# Edits to a nanobody directed at a Paenibacillus AraC effector-binding domain

The target is an AraC effector-binding domain-containing protein from Paenibacillus, possibly represented here by a single domain. The site combines a helical surface rich in proline, alanine and aromatic residues with neighboring strands and loops.

Target sequence: MSSQLIQKSFGIVGLRRSCTFKEYPVAVPAARAAFEAYKNELSGECNTELIVYAMSEEAVHPDRQERFAVGVMMMKPDRLPNGLEYIEIRDQWFAAVVYRGPIAGIGKGYSNIHEYIRARKGREDKTSFVVELYDRRFHPDAEESEMEIYVPVVMEL

Starting nanobody (VHH) sequence: QVQLVESGGGSVQAGGSLRLSCAASGNISRVNFMGWFRQGPGKEREGVASIALSDGIPYYTDSVKGRFTISQDNAKNTIYLQMNSLKPEDTAMYFCAGYYQVSVFFPAGISTIYWGRGTQVTVSS

In silico complex, binder last:
């Protein structure tokens, strides 16, 4: 598994949520459950699920305010159900990896990306989002499972 | 292939207590967290409390901190929610859930969320 530099533009239709860092184990599953109820109201095919986490300038601690969204990758729809938001990522550079393996090992994917960024003396874009991308390749307990991780970076040209 | 069965719901006056139980069976190795979630009338489902099954560390939403206690009995694959000082705002259908979450510090990873059928808690004034 090796990280690479990519530039991406895409849209997300989802639920935005906030919590403190220590509440993540409760808040993320709740957001996923709430979003499932909205999926039936979306008119496009929604085969790619995303979790996105807003970057923060503040160092991690239990009471740090976290902002995240759970949703699907899709083009901006003509109408959104009340409660959903459209988030657009435009021309964003990422350090990205396809993590292969059970979801319990996802930390290896994050470690590979952070090592890649460090080795290139790169800088995270604190104004953007970390993106986790899940599609039909994802099988949470399987060794052949794949998902993608995007960590936003600042490109200095 | 994870089955979750809740019990212990009911009606109680404000200030009262209830204790919920949730027994897990089936492929329980597919979950490393279990927790309680609730949905009040006309509201979205929200988190209440969860517990990391490996070490018993509990996590709470702010609205129940200090009033509710989550615990586990690993020998029985069962979690409990002790609810004290109940308020009318706690009225909801309470659902047990099992899921896999990689880390409390990396809220990464989507797994299947296994849901129980729910148990009603009603708190009257």
């Amino acid at each position: 598994m090796s990280s690479q530099l990519i530039q991406k533009s895409f849209g997300i239709v989802g639920l935005r949520r906030s919590c403190t860092f220590k509440e993540y184990p409760v808040a993320v599953p709740a957001a996923r459950a709430a979003f499932e109820a909205y999926k039936n109201e979306l008119s496009g095919e929604c085969n790619t699920e995303l979790i996105v986490y807003a970057m923060s300038e503040e160092a991690v601690h239990p009471d740090r305010q976290e902002r995240f969204a759970v949703g699907v990758m899709m083009m901006k729809p003509d109408r959104l159900p009340n409660g959903l938001e459209y988030i657009e990522i435009r021309d964003q550079w990422f350090a990205a990896v396809v993590y292969r393996g059970p979801i319990a090992g996802i930390g290896k994917g994050y470690s590979n990306i952070h090592e890649y960024i460090r080795a290139r003396k790169g800088r995270e874009d604190k104004t953007s989002f970390v993106v986790e991308l899940y599609d039909r390749r994802f099988h949470p307990d399987a060794e052949e499972s794949e998902m993608e991780i995007y960590v936003p970076v600042v490109m200095e040209l | 292939q994870v089955q979750l069965v809740e019990s212990g719901g009911g009606s109680v006056q404000a200030g009262g207590s209830l204790r919920l139980s949730c027994a897990a069976s089936g492929n329980i190795s597919r979950v490393n967290f279990m927790g309680w979630f609730r949905q009040g009338p006309g509201k979205e489902r929200e988190g209440v409390a969860s517990i990391a099954l490996s070490d018993g560390i509990p996590y709470y939403t702010d609205s129940v901190k200090g009033r509710f206690t989550i615990s586990q009995d690993n020998a029985k694959n069962t979690i409990y929610l002790q609810m004290n000082s109940l308020k009318p705002e706690d009225t909801a259908m309470y659902f047990c859930a099992g899921y896999y979450q990689v880390s409390v510090f990396f809220p990464a990873g989507i797994s299947t969320i296994y849901w129980g059928r729910g148990t009603q808690v009603t708190v009257s004034s």

Numbering is sequential along each chain, without an antibody scheme. Target residues are labeled as such; all others belong to the binder. Every structure and binding change described is a computational prediction, not an observation. Each mutant derives from the running best, initially the starting nanobody.

## Leucine in place of Phe33, phenylalanine of Tyr59, alanine of Val102 and aspartate of Gly109

Phe33 and Tyr59 rest against target Pro25, Val102 meets target Ile106, and Gly109 makes a backbone hydrogen bond to target Glu132. Together, the edits are predicted to reduce binding. No reliable pose emerges, so their effects cannot be separated, and the starting design stays.

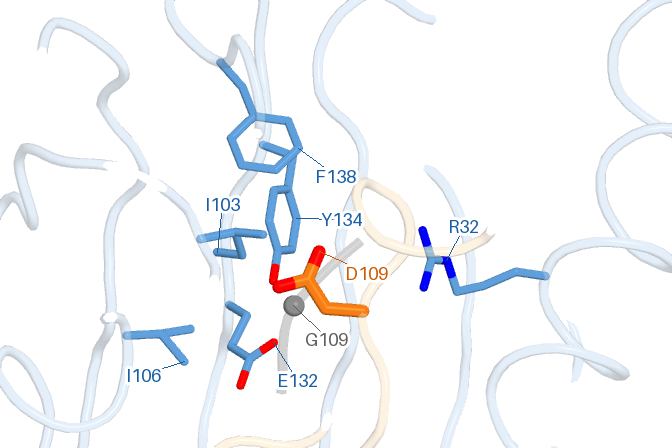
Aspartate in place of Gly109 near target Glu132 and Tyr134, with the old residue gray, the new orange and target residues blue. Dashes in these pictures mark polar contacts in a single prediction; only those that persist from model to model count as bonds in the text.

## Glycine in place of Phe105

Phe105 lies against target Phe21. When glycine is modeled here, the complex is destabilized, and the edit is dropped. The pose is uncertain, but loss of the aromatic contact is a plausible cause.

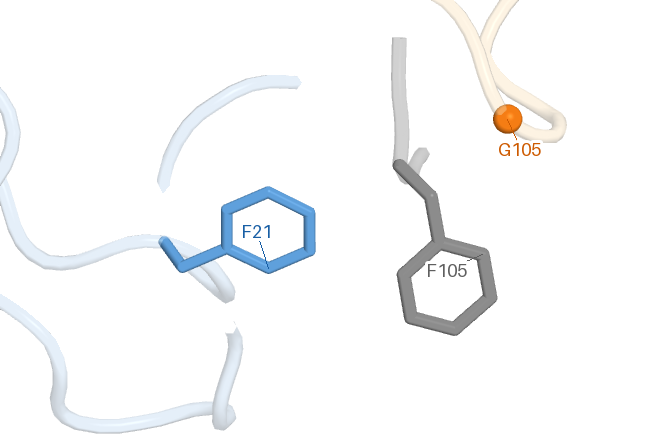
Glycine in place of Phe105, overlaid on the earlier pose beside target Phe21.

## Aspartate in place of Ser111

Ser111 forms a backbone hydrogen bond to target Arg32. With aspartate, predicted binding deteriorates, so serine stays. The mutant cannot be placed confidently, and a negative charge near this arginine apparently brings no net benefit.

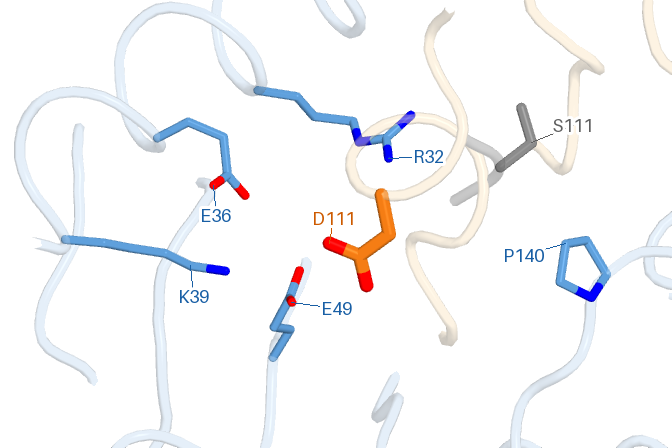
Aspartate in place of Ser111, overlaid on the earlier pose near target Arg32, Glu36 and Glu49.

## Leucine in place of Ser111

The same serine, bonded to target Arg32, gives way to a hydrophobic side chain. This mutant is predicted to be the weaker binder and is set aside. It lacks a dependable pose; leucine may be too bulky here.

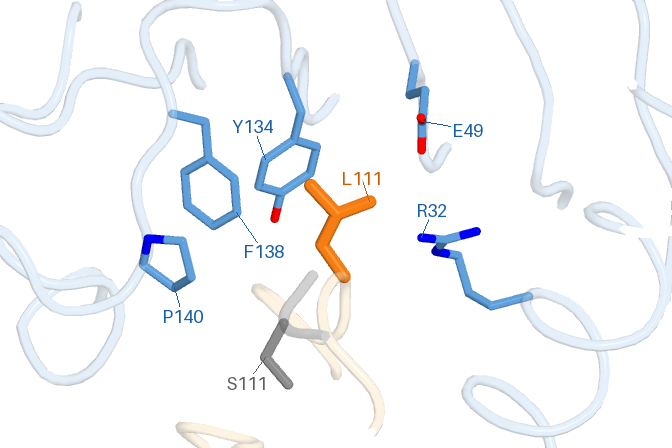
Leucine in place of Ser111 near target Arg32, Phe138 and Pro140.

## Asparagine in place of Ser111

Asparagine keeps the position beside target Arg32 polar and neutral. Engagement with the target is expected to fade, again without a defined pose, and serine remains. Three chemically different, larger replacements fare alike, which suggests limited room.

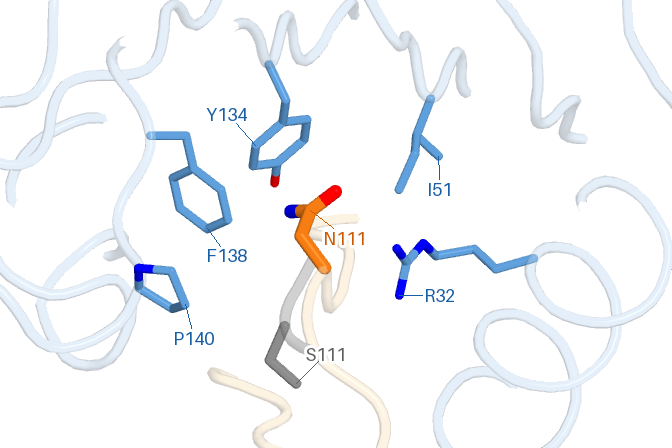
Asparagine in place of Ser111 near target Arg32, Tyr134 and Phe138.

## Phenylalanine in place of Gln101, serine of Val102, glycine of Phe105 and leucine of Ile110

Gln101 grazes target Tyr24, Pro25 and Pro29, while Val102 and Phe105 contact target Ile106 and Phe21, respectively. Ile110 sits against target Arg32, Ile51 and Tyr134, with a backbone hydrogen bond to the last. Computed binding strength seems higher than for the running best, and all four edits carry forward.

Phe101 nestles against target Tyr24, Pro25 and Val28, and Leu110 against target Arg32, Glu49, Tyr134 and Phe138. Ser102 and Gly105 retain only faint contact. The new aromatic packing may outweigh the loss of Phe105, which is unfavorable alone, but no single edit can be credited.

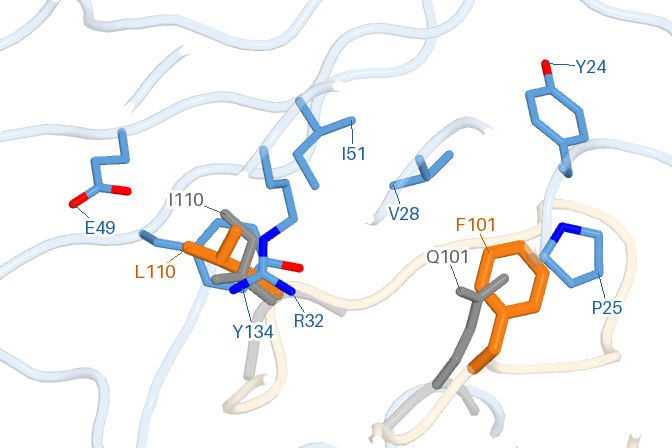
Leucine in place of Ile110 and phenylalanine in place of Gln101, with target Tyr24, Pro25, Val28, Arg32 and Tyr134.

## Methionine in place of Ser102, alanine of Gly105, aspartate of Phe106 and alanine of Gly109

Ser102 and Gly105 skim target Ile106 and Phe21, Phe106 leans on target Tyr110, and Gly109 has a backbone hydrogen bond to target Glu132. The prediction is sharply reduced binding, and the edits are discarded. No reliable pose results; trading an aromatic contact for a charge, or restricting two glycine positions, could be responsible.

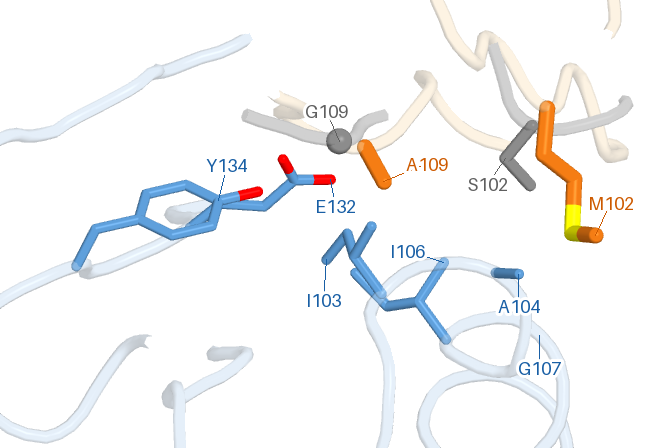
Alanine in place of Gly109 and methionine in place of Ser102, near target Ile106, Glu132 and Tyr134.

## Arginine in place of Tyr100

Tyr100 contacts target Ile103 and Ala104 and hydrogen-bonds to the latter's backbone. With arginine, the modeled complex is stabilized, and this mutant becomes the running best. Arg100 only brushes target Ala104 and Asp141. Attraction to the aspartate may help, but the contacts do not explain the gain.

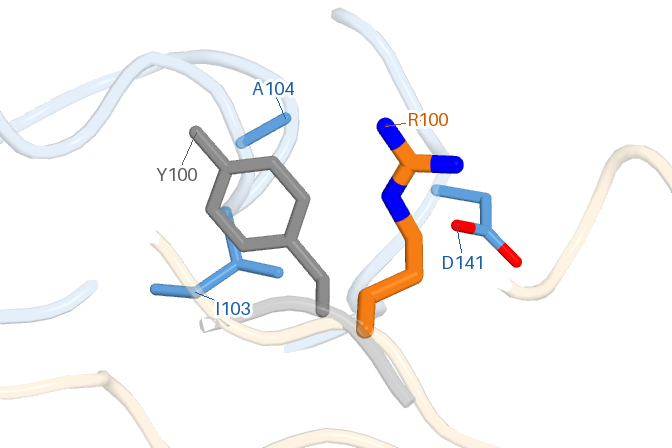
Arginine in place of Tyr100 near target Ile103, Ala104 and Asp141.

## Asparagine in place of Ser50 and leucine of Ser111

Ser50, in CDR2, lightly touches target Pro25 and Val26, and Ser111 keeps its backbone bond to target Arg32. Predicted binding deteriorates greatly, and both serines stay. The pose is unresolved. Leucine, already unfavorable alone, probably contributes, while asparagine's share is unknown.

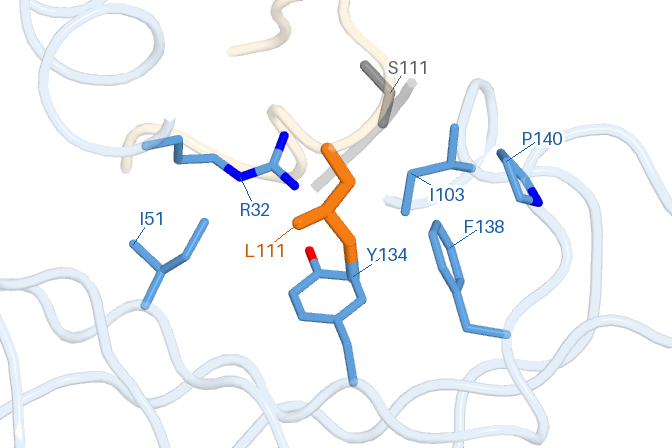
Leucine in place of Ser111 near target Arg32, Tyr134 and Pro140.

## Tyrosine in place of Ser50 and phenylalanine of Tyr99

Ser50 borders target Pro25 and Val26, while Tyr99 hydrogen-bonds to the backbone of target Pro25 and rests on target Pro29. The mutant is computed to be much the weaker binder and is rejected. Without a trustworthy pose, crowding at position 50 and loss of the Tyr99 hydroxyl both remain possible causes.

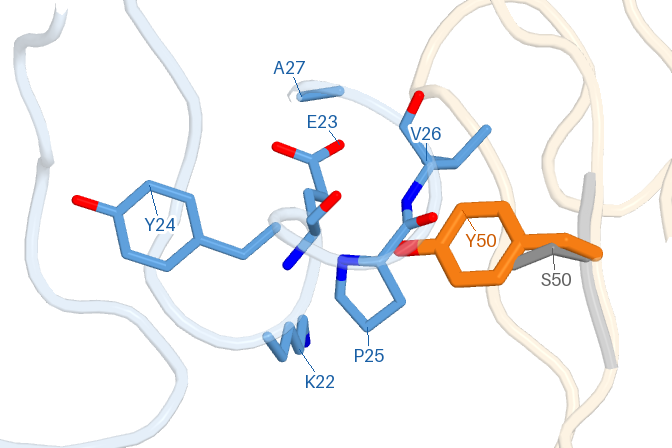
Tyrosine in place of Ser50, overlaid on the earlier pose near target Pro25 and Val26.

## Glutamate in place of Phe101, asparagine of Gly109, glycine of Thr112 and threonine of Ile113

Phe101 covers target Tyr24, Pro25 and Val28, and Ile113 meets target Pro29 and Arg32. Gly109 has marginal contact with target Ile51, Ile106, Glu132 and Tyr134, as does Thr112 with target Pro140. Engagement is expected to fade markedly, so the running best stands. No clear pose emerges, but placing a charge on a largely nonpolar patch is plausibly costly.

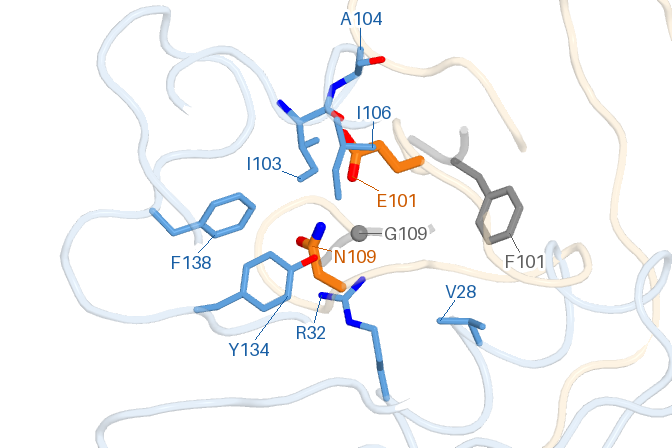
Glutamate in place of Phe101 and asparagine in place of Gly109, overlaid on the earlier pose near target Val28, Arg32 and Tyr134.

## Lysine in place of Arg30

Arg30, in CDR1, forms a salt bridge with target Asp141. Predicted binding strength with lysine seems level with the running best, which keeps arginine. Lys30 scarcely reaches the aspartate, suggesting that this bridge contributes little.

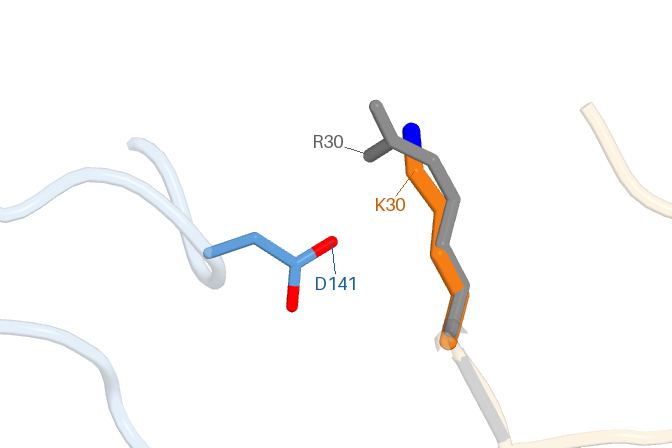
Lysine in place of Arg30 beside target Asp141.

## Glycine in place of Ala108

Ala108 makes glancing contact with target Ile51, Tyr53, Glu132 and Tyr134. Glycine is predicted to enhance binding and carries forward. Gly108 itself touches little, but backbone hydrogen bonds appear from Pro107 to target Tyr53 and from Gly109 to target Tyr134. Removing the methyl group may let CDR3 settle against the target's strands.

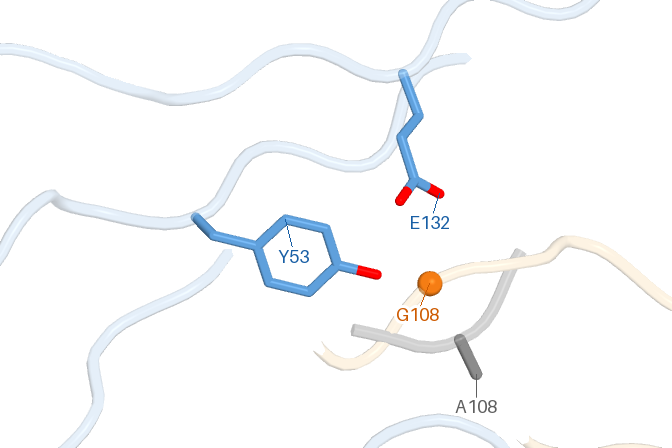
Glycine in place of Ala108 near target Tyr53 and Glu132.

## Alanine in place of Pro58 and glycine of Ser111

Pro58, in CDR2, has no persistent target contact, whereas Ser111 holds its backbone bond to target Arg32. When the pair is modeled, the complex is stabilized, and both edits join the running best.

Ala58 likewise lacks a lasting contact, and Gly111 preserves the bond. Leu110 gains packing against target Val28 and Pro29, while backbone bonds from Gly109 to target Glu132 and Tyr134, and from Leu110 to target Tyr134, disappear. Glycine may let the loop shift toward the helix, although its effect is not isolated.

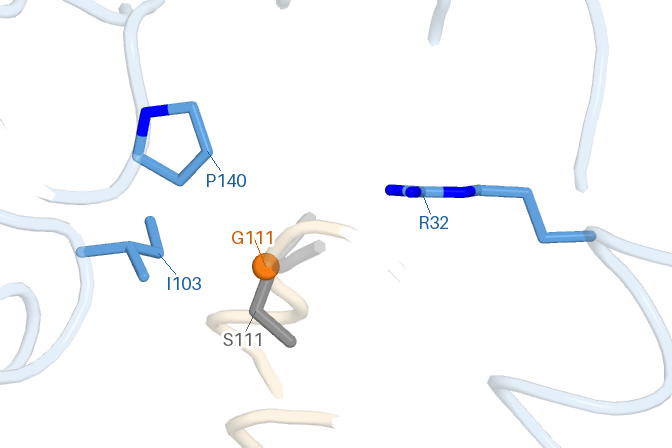
Glycine in place of Ser111 near target Arg32, Ile103 and Pro140.

## Leucine in place of Gly109

Gly109 lies in loose contact with target Ile103, Ile106, Glu132 and Tyr134. With leucine, computed binding deteriorates severely, so glycine stays.

Leu109 lands on target Pro29 and Arg32. Arg100 gains a salt bridge to target Asp141, Phe101 reaches target Pro29, and Leu110 meets target Ile103. However, Arg100, Pro107 and Leu110 lose their packing against target Ala104, Tyr53 and Val28, respectively. The added bulk appears to force a poorer loop arrangement.

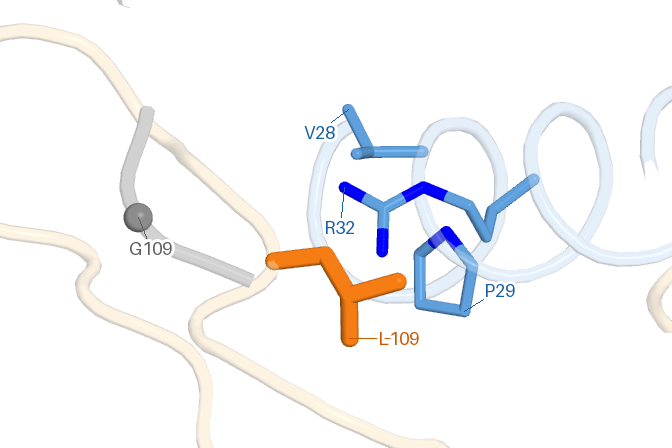
Leucine in place of Gly109 near target Val28, Pro29 and Arg32, with the old binder overlaid on the new pose.

## Arginine in place of Tyr99, serine of Arg100, leucine of Phe106 and leucine of Gly111

Tyr99 engages target Pro25 and Pro29, Arg100 rests on target Ala104, Phe106 meets target Tyr110, and Gly111 bonds to target Arg32. This mutant is predicted to be by far the weaker binder and is not kept. Its pose is undetermined; losing two aromatic rings and crowding position 111 may each contribute.

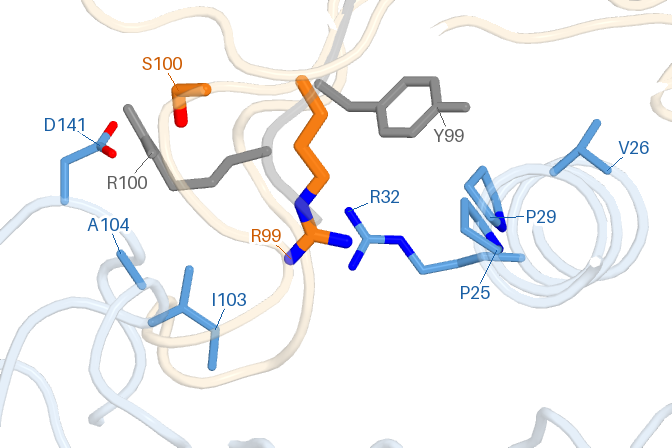
Arginine in place of Tyr99 and serine in place of Arg100, overlaid on the earlier pose near target Pro25, Pro29 and Ala104.

## Isoleucine in place of Leu110

Leu110 fits against target Val28, Pro29 and Arg32, with a backbone hydrogen bond to the arginine. Modeled engagement likely fades with isoleucine, and leucine is retained. Ile110 still contacts target Pro29 and Arg32 but loses target Val28 and the hydrogen bond, while Arg100 gains a salt bridge to target Asp141. Branching closer to the backbone may suit this surface less well.

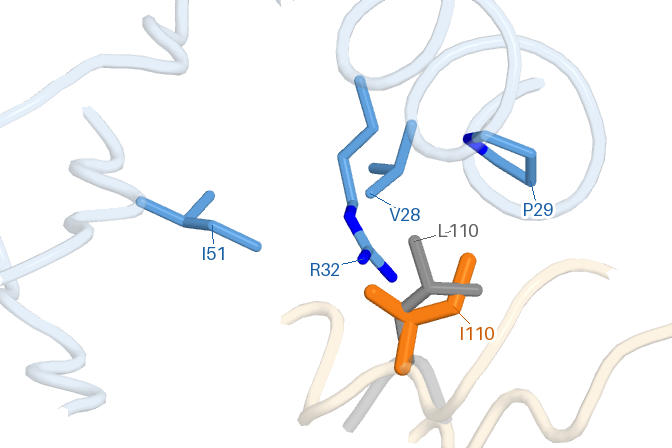
Isoleucine in place of Leu110 near target Val28, Pro29 and Arg32.

## The overall best design

The overall best carries Ala58, Arg100, Phe101, Ser102, Gly105, Gly108, Leu110 and Gly111. It is predicted to bind far better than the starting nanobody, with a confidently modeled interface.

Final sequence: QVQLVESGGGSVQAGGSLRLSCAASGNISRVNFMGWFRQGPGKEREGVASIALSDGIAYYTDSVKGRFTISQDNAKNTIYLQMNSLKPEDTAMYFCAGYRFSSVGFPGGLGTIYWGRGTQVTVSS

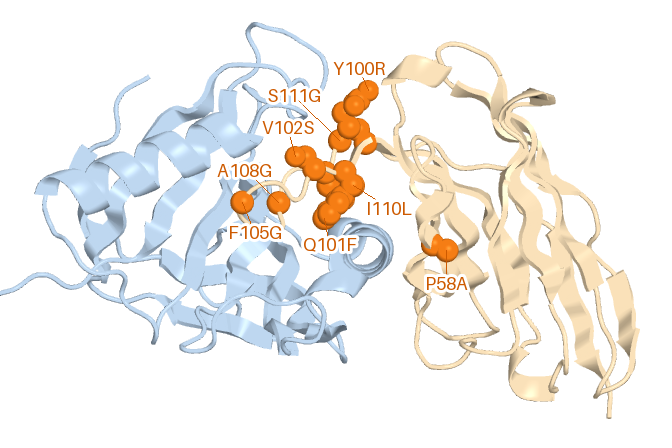
The whole final complex, with the target pale blue, the binder pale orange and side chains that differ from the start as orange spheres.

## What this target wants from a binder

The predictions favor nonpolar coverage of the target's helical surface around Pro25, Val28 and Pro29, with an aromatic ring at binder position 101, leucine over isoleucine at 110, and a hydrogen-bonding tyrosine at 99. Phe33, Tyr59, Ile113 and framework Phe37 and Trp115 extend this coverage. Phe106 and Pro107 contact target tyrosines, and Glu44 pairs with target Arg17, although none of these supporting residues is tested alone.

The predictions also favor arginine over tyrosine at 100 and minimal side chains around Leu110, with glycine at 108, 109 and probably 111. They argue against bulk at 109 or 111 and, less directly, against charges replacing the rings at 99, 101 or 106. A salt bridge to target Asp141 appears to be a poor trade for the packing and fit of CDR3.